# Mutating an antibody Fv against an Hpt domain-containing protein

The target was an Hpt domain-containing protein from Rhodobacterales.

Target sequence: MIDWNRIRELRDEIGAEDFAEVAEMFVSEVDSSIDALRGGPDMGTLAEDLHFLKGSALNLGFAELSNQCQQGETAARGGHPETVDVQSIVAVYDASRQEFLNSALVKGAA

Starting Fv (heavy chain H: and light chain L:, each numbered sequentially): VH: EVQLVESGGGLVQPGGSLRLSCAASGFAIYYHDIHWVRQSPGKGLEWVARILASKGRIRYADSVKGRFTISADTSKNTAYLQMNSLRAEDTAIYYCSRFVFFLLSAYNYWGQGTLVTVSS VL: DIQMTQSPILLSASVGDRVTITCRASQDISRYLAWYQQRTNGSPRLLIYSYDKLQSGVPSRFSGSRSGTDFTLTISSLQPEDEADYYCQQQLGRLVTFGAGTKVEIK

A model of the two together, with the target as the first chain:
Amino acid sequence: MIDWNRIRELRDEIGAEDFAEVAEMFVSEVDSSIDALRGGPDMGTLAEDLHFLKGSALNLGFAELSNQCQQGETAARGGHPETVDVQSIVAVYDASRQEFLNSALVKGAA
Amino acid sequence: EVQLVESGGGLVQPGGSLRLSCAASGFAIYYHDIHWVRQSPGKGLEWVARILASKGRIRYADSVKGRFTISADTSKNTAYLQMNSLRAEDTAIYYCSRFVFFLLSAYNYWGQGTLVTVSS
Amino acid sequence: DIQMTQSPILLSASVGDRVTITCRASQDISRYLAWYQQRTNGSPRLLIYSYDKLQSGVPSRFSGSRSGTDFTLTISSLQPEDEADYYCQQQLGRLVTFGAGTKVEIK
Repeated sequence: MIDWNRIRELRDEIGAEDFAEVAEMFVSEVDSSIDALRGGPDMGTLAEDLHFLKGSALNLGFAELSNQCQQGETAARGGHPETVDVQSIVAVYDASRQEFLNSALVKGAA
Repeated sequence: EVQLVESGGGLVQPGGSLRLSCAASGFAIYYHDIHWVRQSPGKGLEWVARILASKGRIRYADSVKGRFTISADTSKNTAYLQMNSLRAEDTAIYYCSRFVFFLLSAYNYWGQGTLVTVSS
Repeated sequence: DIQMTQSPILLSASVGDRVTITCRASQDISRYLAWYQQRTNGSPRLLIYSYDKLQSGVPSRFSGSRSGTDFTLTISSLQPEDEADYYCQQQLGRLVTFGAGTKVEIK
């Protein structure tokens, strides 16, 4: 679900004092993309939308989200955007988000 | 298409006030870190303030704390910079920009800027 | 506070030249450095993020590299439209700082 080694690496790079604030900024950026998908994906831009989400997920260590975004991006670029399981992508993010924000790495750093 | 449009600059005397606006389109400012960055003659770029409306998070540069107030009206998709007790050193072009931390760690969209001149 | 020391202040070069601009951070900033171009009367434009990632729409003649706290922007073959000011920018944590800028002129 989450690559915790990647998240610890980010926390070490940023510093414990600042990490909670940075995590909030990142989650808000991803929330924007996910809320747009929740409201109905645009089939004409879906491949690009998933490409962005994949990159964001990789940077934060949201490994399962990144994998599902990659699968969806491949399907959309192959001419099959309607086969993308957007509900699963949103559900994986919601679960990863909850786990991330409730972690000691985020809650303890504020 | 993402756009940011600044307005509200002008000529003002020291000690005066101005309110800058940053009207956004193509994205919802609620989710994004919006910064004000200024550029003065003979100086480079200087970060001034930022707001993340979704979390209620606001930060200021030390040079403007207590004098400037950043805010957002998400129903108008517009950020504001209220500048009080203006000084000559606040003379600059003021840009608003969208900051993206994890993917870019950078300002990926900038407005055209609005000039603020503080002079007697 | 992280200081960004940018050099040179002024660079004069011919079309086709390879040019380099350097930015040195006063402490470790990891990969969190970006480069901007600002043409006369224009707004800043993102060129490079995460020290070596090319922003969409930016020509491939632009590249970035890092050695420790020293960061370099390279233009492999200078074009007339590359005449501009160039700025580095860091954000590690809560504070944003910029380099003082490098003016690139075509001679």

All structures here were computed rather than measured, so every effect on binding is a prediction.

## 1. Four mutations across both chains

The first variant had glycine in place of H:Lys55, tyrosine in place of H:Phe101, valine in place of L:Ser30 and tryptophan in place of L:Tyr32. On the target, the lysine had touched Glu24, the phenylalanine had rested against Ile14, Val22 and Met25, and both light-chain residues had hydrogen-bonded to Glu13.

With these in place, predicted binding was far weaker than for the starting design. No reliable pose emerged, leaving the cause open.

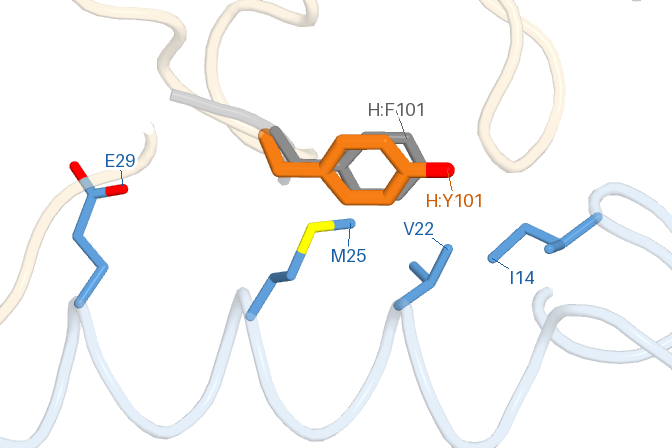
Tyrosine in place of H:Phe101 near target Ile14, Val22, Met25 and Glu29, with the old side chain gray, the new one orange and target residues blue. Throughout, dashed lines are the polar contacts of just the one model drawn; the discussion ignores those that don't recur across predictions.

## 2. H:Ser54 and L:Ser30

Arginine went in place of H:Ser54 and isoleucine in place of L:Ser30. The serines had hydrogen-bonded to target Ser28 and Glu13, respectively.

When these were introduced, the modeled complex was much weaker and its arrangement uncertain. Two small hydroxyl-bearing residues had become bulkier, but neither could be singled out.

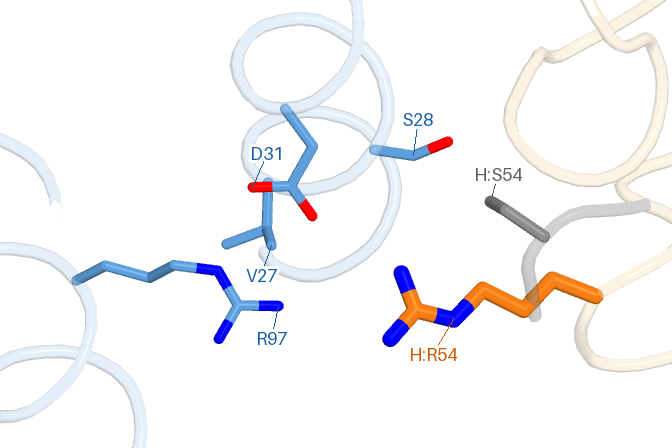
Arginine in place of H:Ser54, with target Val27, Ser28, Asp31 and Arg97.

## 3. CDR-H3 and L:Ser30

This variant combined tyrosine in place of H:Phe101, phenylalanine in place of H:Leu104 and isoleucine in place of L:Ser30. H:Phe101 had covered the target's hydrophobic patch around Val22 and L:Ser30 had bonded to Glu13, while H:Leu104 had no lasting contact.

The variant was predicted to bind far worse. Without a trustworthy structure, contacts offered no explanation.

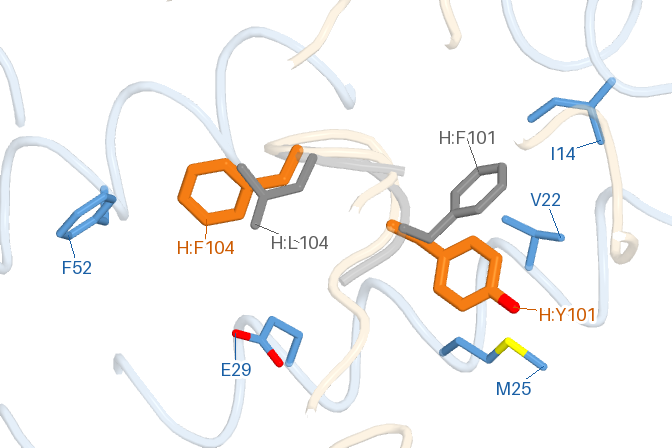
Tyrosine in place of H:Phe101 and phenylalanine in place of H:Leu104, with target Ile14, Val22, Met25, Glu29 and Phe52.

## 4. H:Arg50 and H:Leu52

In CDR-H2, tyrosine went in place of H:Arg50, which had formed a salt bridge with target Glu21. Valine went in place of H:Leu52, which had lain against target Met25 and Ser28.

Computed affinity fell steeply, and the Fv found no dependable pose. Losing a positive charge opposite an acidic surface may have contributed, as may valine's shorter reach.

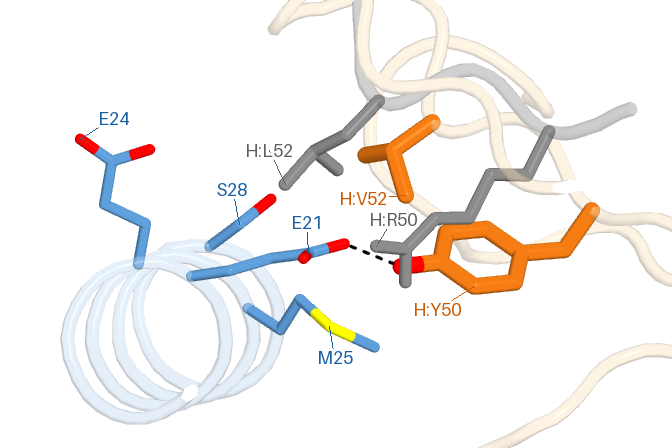
Tyrosine in place of H:Arg50 and valine in place of H:Leu52, with target Glu21, Glu24, Met25 and Ser28.

## 5. H:Phe101 and H:Leu103

Histidine went in place of H:Phe101, which had joined its hydrophobic contacts with a backbone hydrogen bond to target Glu29. Methionine went in place of H:Leu103, previously against target Phe52 and Gly55.

Against the target, these made for an essentially unchanged predicted binder, and the starting design was kept. H:His101 retained Met25 and the backbone bond but left Ile14 and Val22, while H:Met103 retained only Gly55. The lost contacts apparently mattered little in this setting.

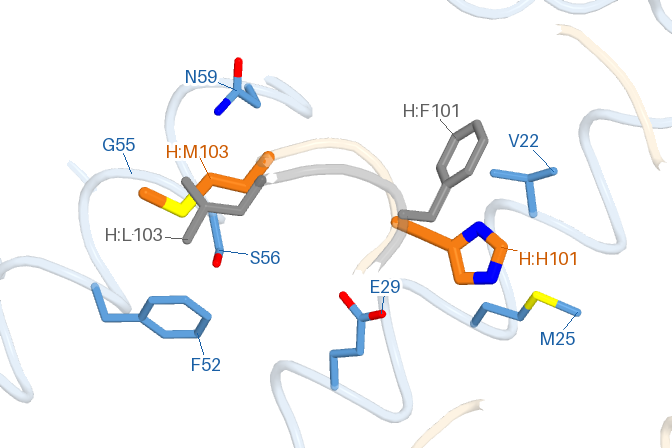
Histidine in place of H:Phe101 and methionine in place of H:Leu103, with target Val22, Met25, Glu29, Phe52, Gly55, Ser56 and Asn59.

## 6. Four positions in CDR-H3

The loop received threonine in place of H:Val100, leucine in place of H:Phe102, aspartate in place of H:Leu103 and phenylalanine in place of H:Leu104. The valine had grazed target Glu29, and H:Phe102 had contacted Leu10, Ile14, Val22, Phe26 and Asn59. H:Leu103 had touched Phe52 and Gly55, and H:Leu104 nothing consistently.

Together, the mutations increased predicted affinity, and all four were carried forward. H:Thr100 hydrogen-bonded to target Glu29, H:Leu102 leaned on Phe26, and H:Asp103 met Asn59, which H:Phe104 brushed. The loop may have fitted better as a whole, though no mutation was tested alone.

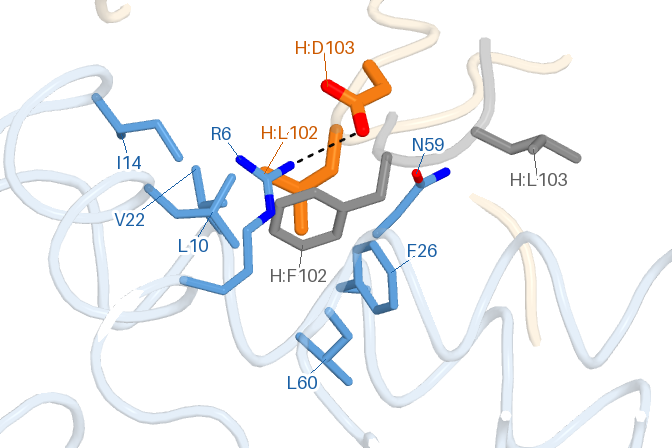
Leucine in place of H:Phe102 and aspartate in place of H:Leu103, with target Arg6, Leu10, Ile14, Val22, Phe26, Asn59 and Leu60.

## 7. H:His32 and H:Asp33

In CDR-H1, phenylalanine went in place of H:His32 and alanine in place of H:Asp33. The histidine had only skimmed target Ser28, Glu29 and Ser32, and the aspartate Met25.

With both in place, predicted binding was stronger than for the best design so far, and both were kept. H:Phe32 settled against target Glu29 and Ser32, H:Ala33 still skimmed Met25, and H:Leu102 gained a backbone hydrogen bond to Glu29. Closer packing probably helped, as might removing a negative charge near an acidic helix.

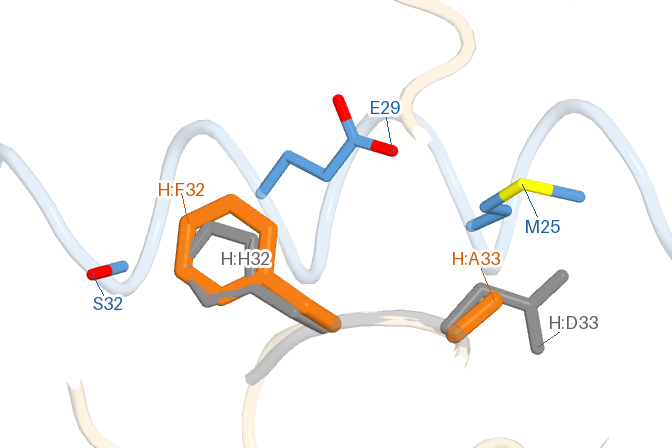
Phenylalanine in place of H:His32 and alanine in place of H:Asp33, with target Met25, Glu29 and Ser32.

## 8. H:Tyr31 and H:Thr100

Leucine went in place of H:Tyr31, and arginine in place of H:Thr100. The tyrosine had lain along target Asp31, Ser32 and Asp35, hydrogen-bonding to Asp35 and, through the backbone, to Ser28. The threonine had bonded to Glu29.

When these were introduced, the predicted complex was far weaker, with no credible pose. Leucine lacked tyrosine's ring and hydroxyl, and arginine may have been too large despite its complementary charge.

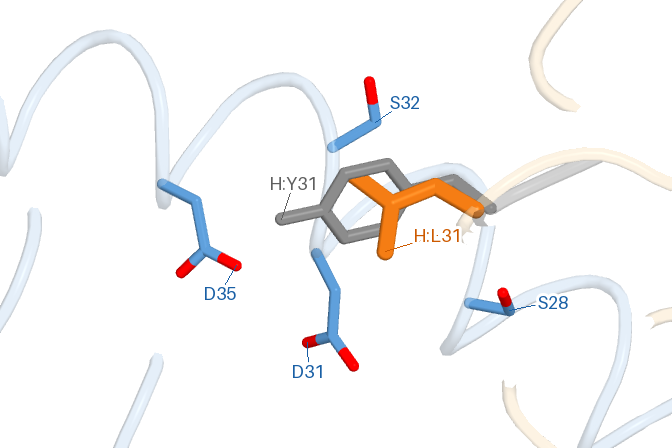
Leucine in place of H:Tyr31, overlaid on the earlier design's pose, with target Ser28, Asp31, Ser32 and Asp35.

## 9. H:Phe32 and H:Phe101

Asparagine went in place of H:Phe32, which had pressed on target Glu29 and Ser32. Methionine went in place of H:Phe101, which by then contacted Ile14, Val22 and Phe26 and made its backbone bond to Glu29.

This variant was expected to bind worse. H:Asn32 made only glancing contact, and H:Met101 engaged just Met25. Although H:Leu102 picked up Ile14 and Val22, both it and position H:101 lost their backbone bonds to Glu29, suggesting that the rings had helped seat the loops.

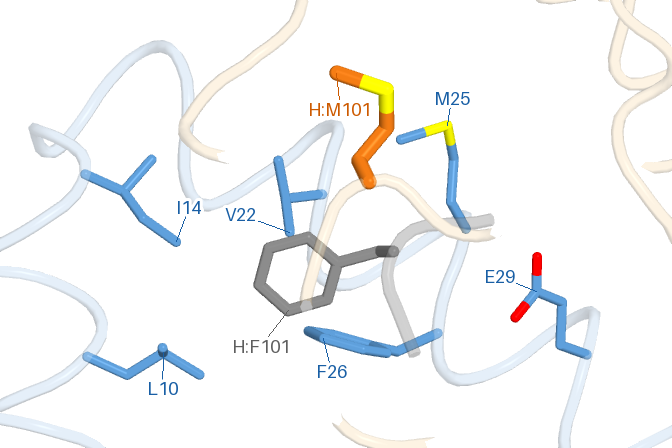
Methionine in place of H:Phe101, with target Leu10, Ile14, Val22, Met25, Phe26 and Glu29.

## 10. All three heavy-chain loops

Histidine went in place of both H:Tyr31 and H:Lys55, arginine in place of H:Phe101 and methionine in place of H:Leu102. On the target, the tyrosine had bonded to Asp35, the lysine had touched Glu24, and the CDR-H3 pair had shared Phe26 and bonded to Glu29.

Modeled affinity dropped sharply. H:His31 kept only target Ser32, H:His55 stayed on Glu24, H:Arg101 hardly reached the hydrophobic patch, and H:Met102 met Leu10 and Phe26. Hydrogen bonds from H:31, H:101 and H:102 vanished, and a charge probably suited that nonpolar patch poorly.

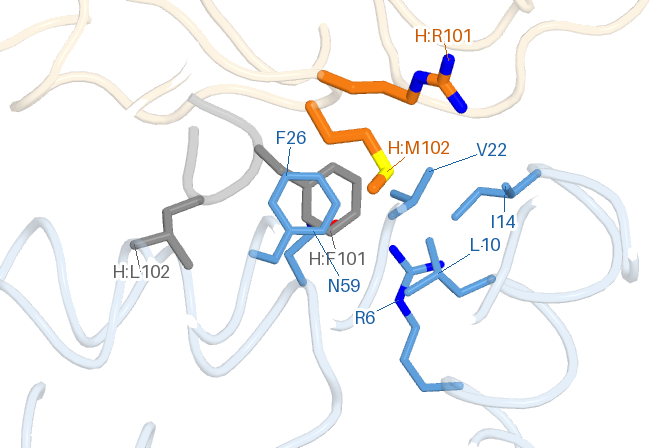
Methionine in place of H:Leu102 and arginine in place of H:Phe101, with the old binder overlaid on the new pose beside target Arg6, Leu10, Ile14, Val22, Phe26 and Asn59.

## 11. H:Tyr31, H:Phe32, H:Arg50 and H:Leu102

Leucine went in place of both H:Tyr31 and H:Phe32, tryptophan in place of H:Arg50 and asparagine in place of H:Leu102. The rings had covered the target helix around Ser32, the arginine had paired with Glu21, and H:Leu102 had sat among Phe26, Glu29, Phe52 and Ser56.

These made for a much worse predicted binder, with no convincing placement. Removing aromatic packing, a salt bridge and a hydrophobic side chain together was presumably too much.

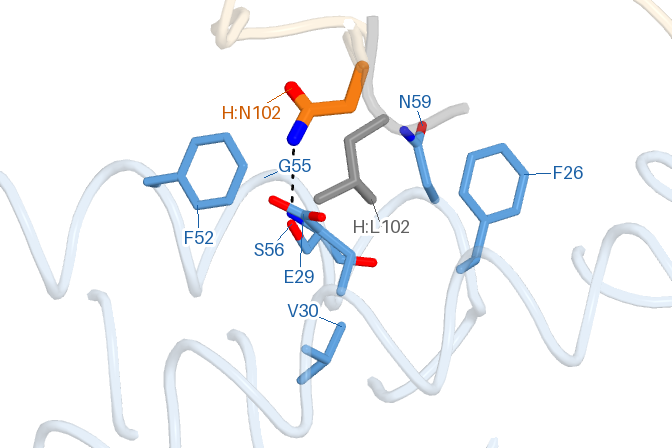
Asparagine in place of H:Leu102, with target Phe26, Glu29, Val30, Phe52, Gly55, Ser56 and Asn59.

## 12. H:Leu52 and H:Phe101

Histidine went in place of H:Leu52, previously against target Met25 and Ser28. Leucine went in place of H:Phe101, previously against Ile14, Val22 and Phe26.

The pair decreased predicted affinity. Each new residue contacted only Met25, and the backbone bonds from H:101 and H:102 to Glu29 disappeared. The resemblance to variant 9 suggested that hydrophobicity alone could not replace a ring at H:101.

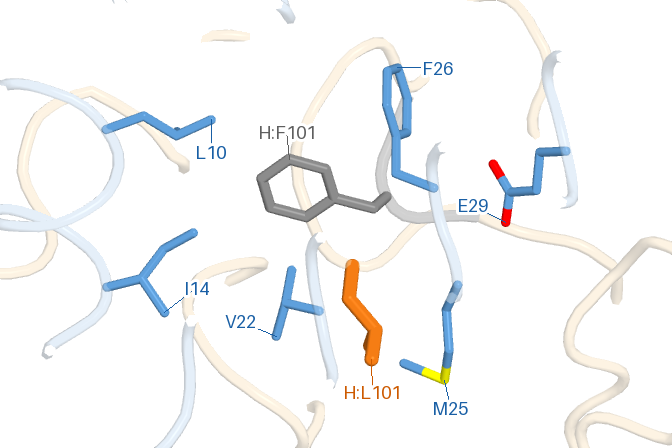
Leucine in place of H:Phe101, with target Leu10, Ile14, Val22, Met25, Phe26 and Glu29.

## 13. H:Phe101 and H:Ser105

Tyrosine went in place of H:Phe101, on the target's hydrophobic patch, and glycine in place of H:Ser105, which had no persistent target contact.

With these in place, computed binding was stronger than for the best design so far, and both were carried forward. H:Tyr101 covered target Val22, Met25 and Phe26 and kept its backbone bond to Glu29, though H:Leu102 lost its own. H:Gly105 stayed clear of the target but may have eased the loop's conformation. Tyrosine had also appeared in variants 1 and 3, so its value probably depended on the accompanying residues.

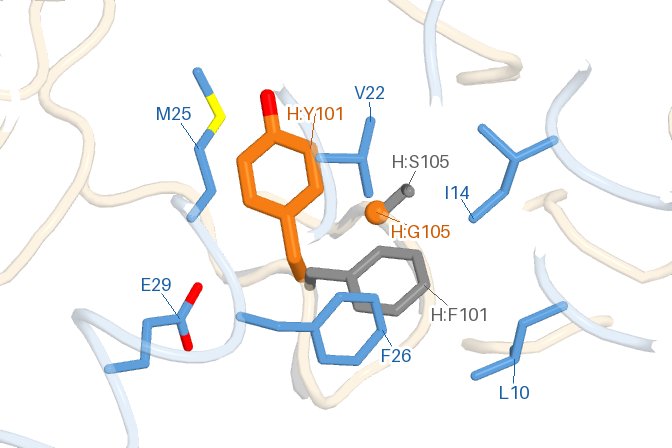
Tyrosine in place of H:Phe101 and glycine in place of H:Ser105, with target Leu10, Ile14, Val22, Met25, Phe26 and Glu29.

## 14. H:Leu52 and H:Arg57

Phenylalanine went in place of H:Leu52, beside target Met25 and Ser28. Tyrosine went in place of H:Arg57, which had touched Glu21 and formed a salt bridge with Glu24.

When these were introduced, the modeled complex was about as tight, and neither was kept. H:Phe52 added contact with target Glu24, and H:Tyr57 hydrogen-bonded to it. These gains perhaps offset losing the salt bridge and the bond from H:Ser54 to Ser28.

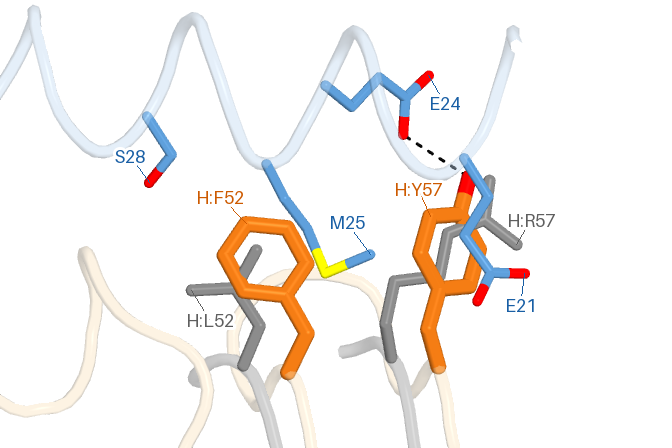
Phenylalanine in place of H:Leu52 and tyrosine in place of H:Arg57, with target Glu21, Glu24, Met25 and Ser28.

## 15. H:Tyr31 and H:Phe32

Asparagine went in place of H:Tyr31, which had reached target Asp31 and Asp35, and tyrosine in place of H:Phe32, which had covered Glu29 and Ser32.

The variant was predicted to bind far worse. H:Asn31 kept target Ser32 and the backbone bond to Ser28 but lost both aspartates, while H:Tyr32 kept only Glu29. Every variant replacing H:Tyr31 had fared badly, suggesting that its reach mattered, although it was never mutated alone.

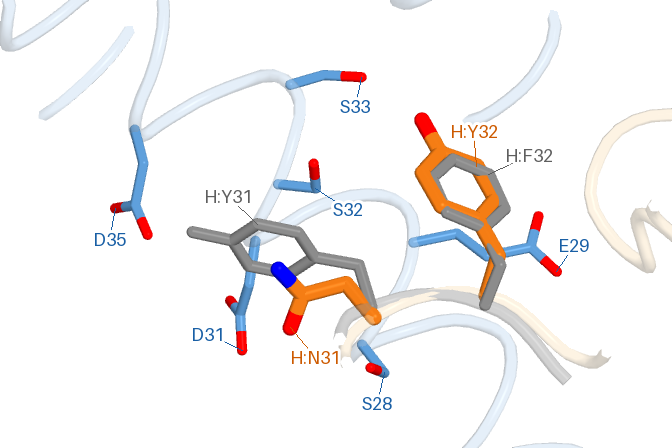
Asparagine in place of H:Tyr31 and tyrosine in place of H:Phe32, with target Ser28, Glu29, Asp31, Ser32, Ser33 and Asp35.

## 16. H:Ser54, H:Thr100 and L:Ser30

Arginine went in place of H:Ser54, valine in place of H:Thr100 and isoleucine in place of L:Ser30. The heavy-chain residues had hydrogen-bonded to target Ser28 and Glu29, respectively, and L:Ser30 had rested on Glu13.

Predicted affinity climbed, and all three were retained. H:Arg54 kept the Ser28 bond and added a salt bridge to target Asp31, despite the like charge of nearby Arg97. H:Val100 gave up its Glu29 bond while H:Leu102 regained one, and L:Ile30 stayed on Glu13. The salt bridge plausibly helped, but the same arginine and isoleucine had fared badly in variant 2, so the intervening CDR-H1 and CDR-H3 mutations probably made the difference.

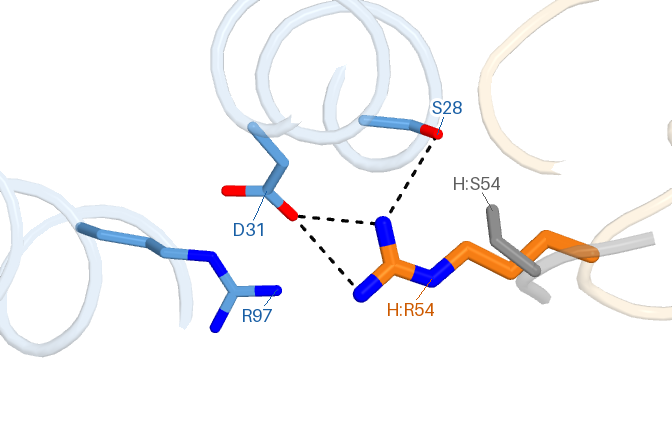
Arginine in place of H:Ser54, with target Ser28, Asp31 and Arg97.

## 17. H:Ala33 and H:Leu52

Valine went in place of H:Ala33, which had lightly touched target Met25. Glutamate went in place of H:Leu52, by then against Glu21 and Met25.

These made for a far worse computed binder, whose pose was unresolved. The glutamate may have repelled target Glu21, and the branched valine may have crowded the site.

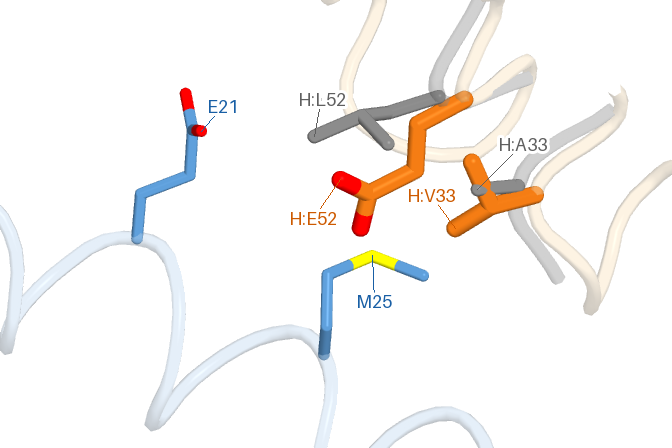
Glutamate in place of H:Leu52 and valine in place of H:Ala33, overlaid on the earlier design's pose, with target Glu21 and Met25.

## 18. H:Phe32, H:Leu102 and L:Tyr32

Lysine went in place of H:Phe32, tryptophan in place of H:Leu102 and arginine in place of L:Tyr32. On the target, the phenylalanine had covered Glu29 and Ser32, the leucine had made backbone bonds to Glu29 and Asn59, and the tyrosine had bonded to Glu13.

The mutations greatly decreased predicted affinity. H:Lys32 scarcely met the target, and L:Arg32 lost contact. H:Trp102 touched target Phe26, Glu29, Phe52 and Asn59 but made neither backbone bond. Positive charge apparently could not substitute for well-placed rings, and tryptophan's bulk may have shifted the loop.

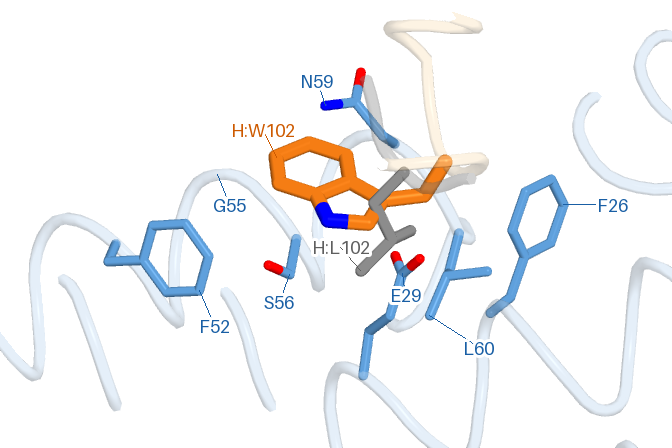
Tryptophan in place of H:Leu102, with target Phe26, Glu29, Phe52, Gly55, Ser56, Asn59 and Leu60.

## The resulting design

Variant 16 was the best overall, with a confidently modeled interface and predicted binding far stronger than at the start. It carried H:Phe32, H:Ala33, H:Arg54, H:Tyr101, H:Leu102, H:Asp103, H:Phe104, H:Gly105 and L:Ile30, with H:Val100 restored.

Final sequence: VH: EVQLVESGGGLVQPGGSLRLSCAASGFAIYYFAIHWVRQSPGKGLEWVARILARKGRIRYADSVKGRFTISADTSKNTAYLQMNSLRAEDTAIYYCSRFVYLDFGAYNYWGQGTLVTVSS VL: DIQMTQSPILLSASVGDRVTITCRASQDIIRYLAWYQQRTNGSPRLLIYSYDKLQSGVPSRFSGSRSGTDFTLTISSLQPEDEADYYCQQQLGRLVTFGAGTKVEIK

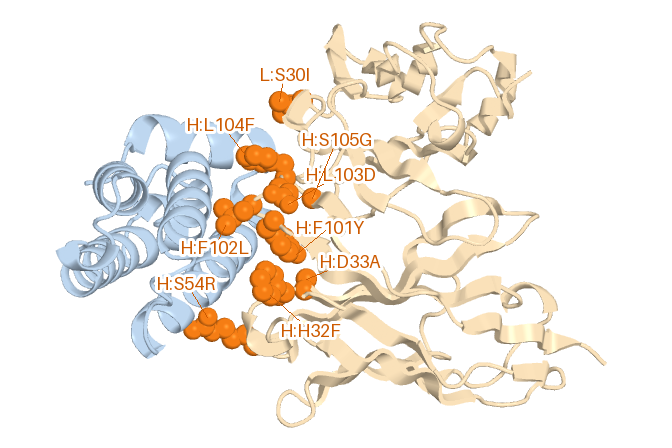
The whole final complex, with the target pale blue, the binder pale orange and side chains differing from the start as orange spheres.

## What the predictions favored

At the target's hydrophobic patch of Val22, Met25 and Phe26, the predictions favored a ring at H:101 and a moderately sized leucine at H:102, preserving backbone bonds to Glu29 and Asn59. Along the helix from Ser28 to Asp35, they favored H:Tyr31 for packing and hydrogen bonding, H:Phe32 for packing and a small, neutral H:Ala33.

The target's acidic residues were met by arginines: H:Arg50 and H:Arg59 at Glu21, H:Arg54 at Asp31, L:Arg94 at Asp18 and H:Arg57 at Glu24, where tyrosine was also tolerated. L:Tyr32 supplied a ring and a hydrogen bond at Glu13.

The predictions disfavored variants that removed the rings at H:31, H:32, H:101 or L:32, replaced H:Arg50, or put a polar or acidic residue at H:52. Because mutations always came in groups, and some fared differently on different backgrounds, these preferences applied to combinations more securely than to any single residue.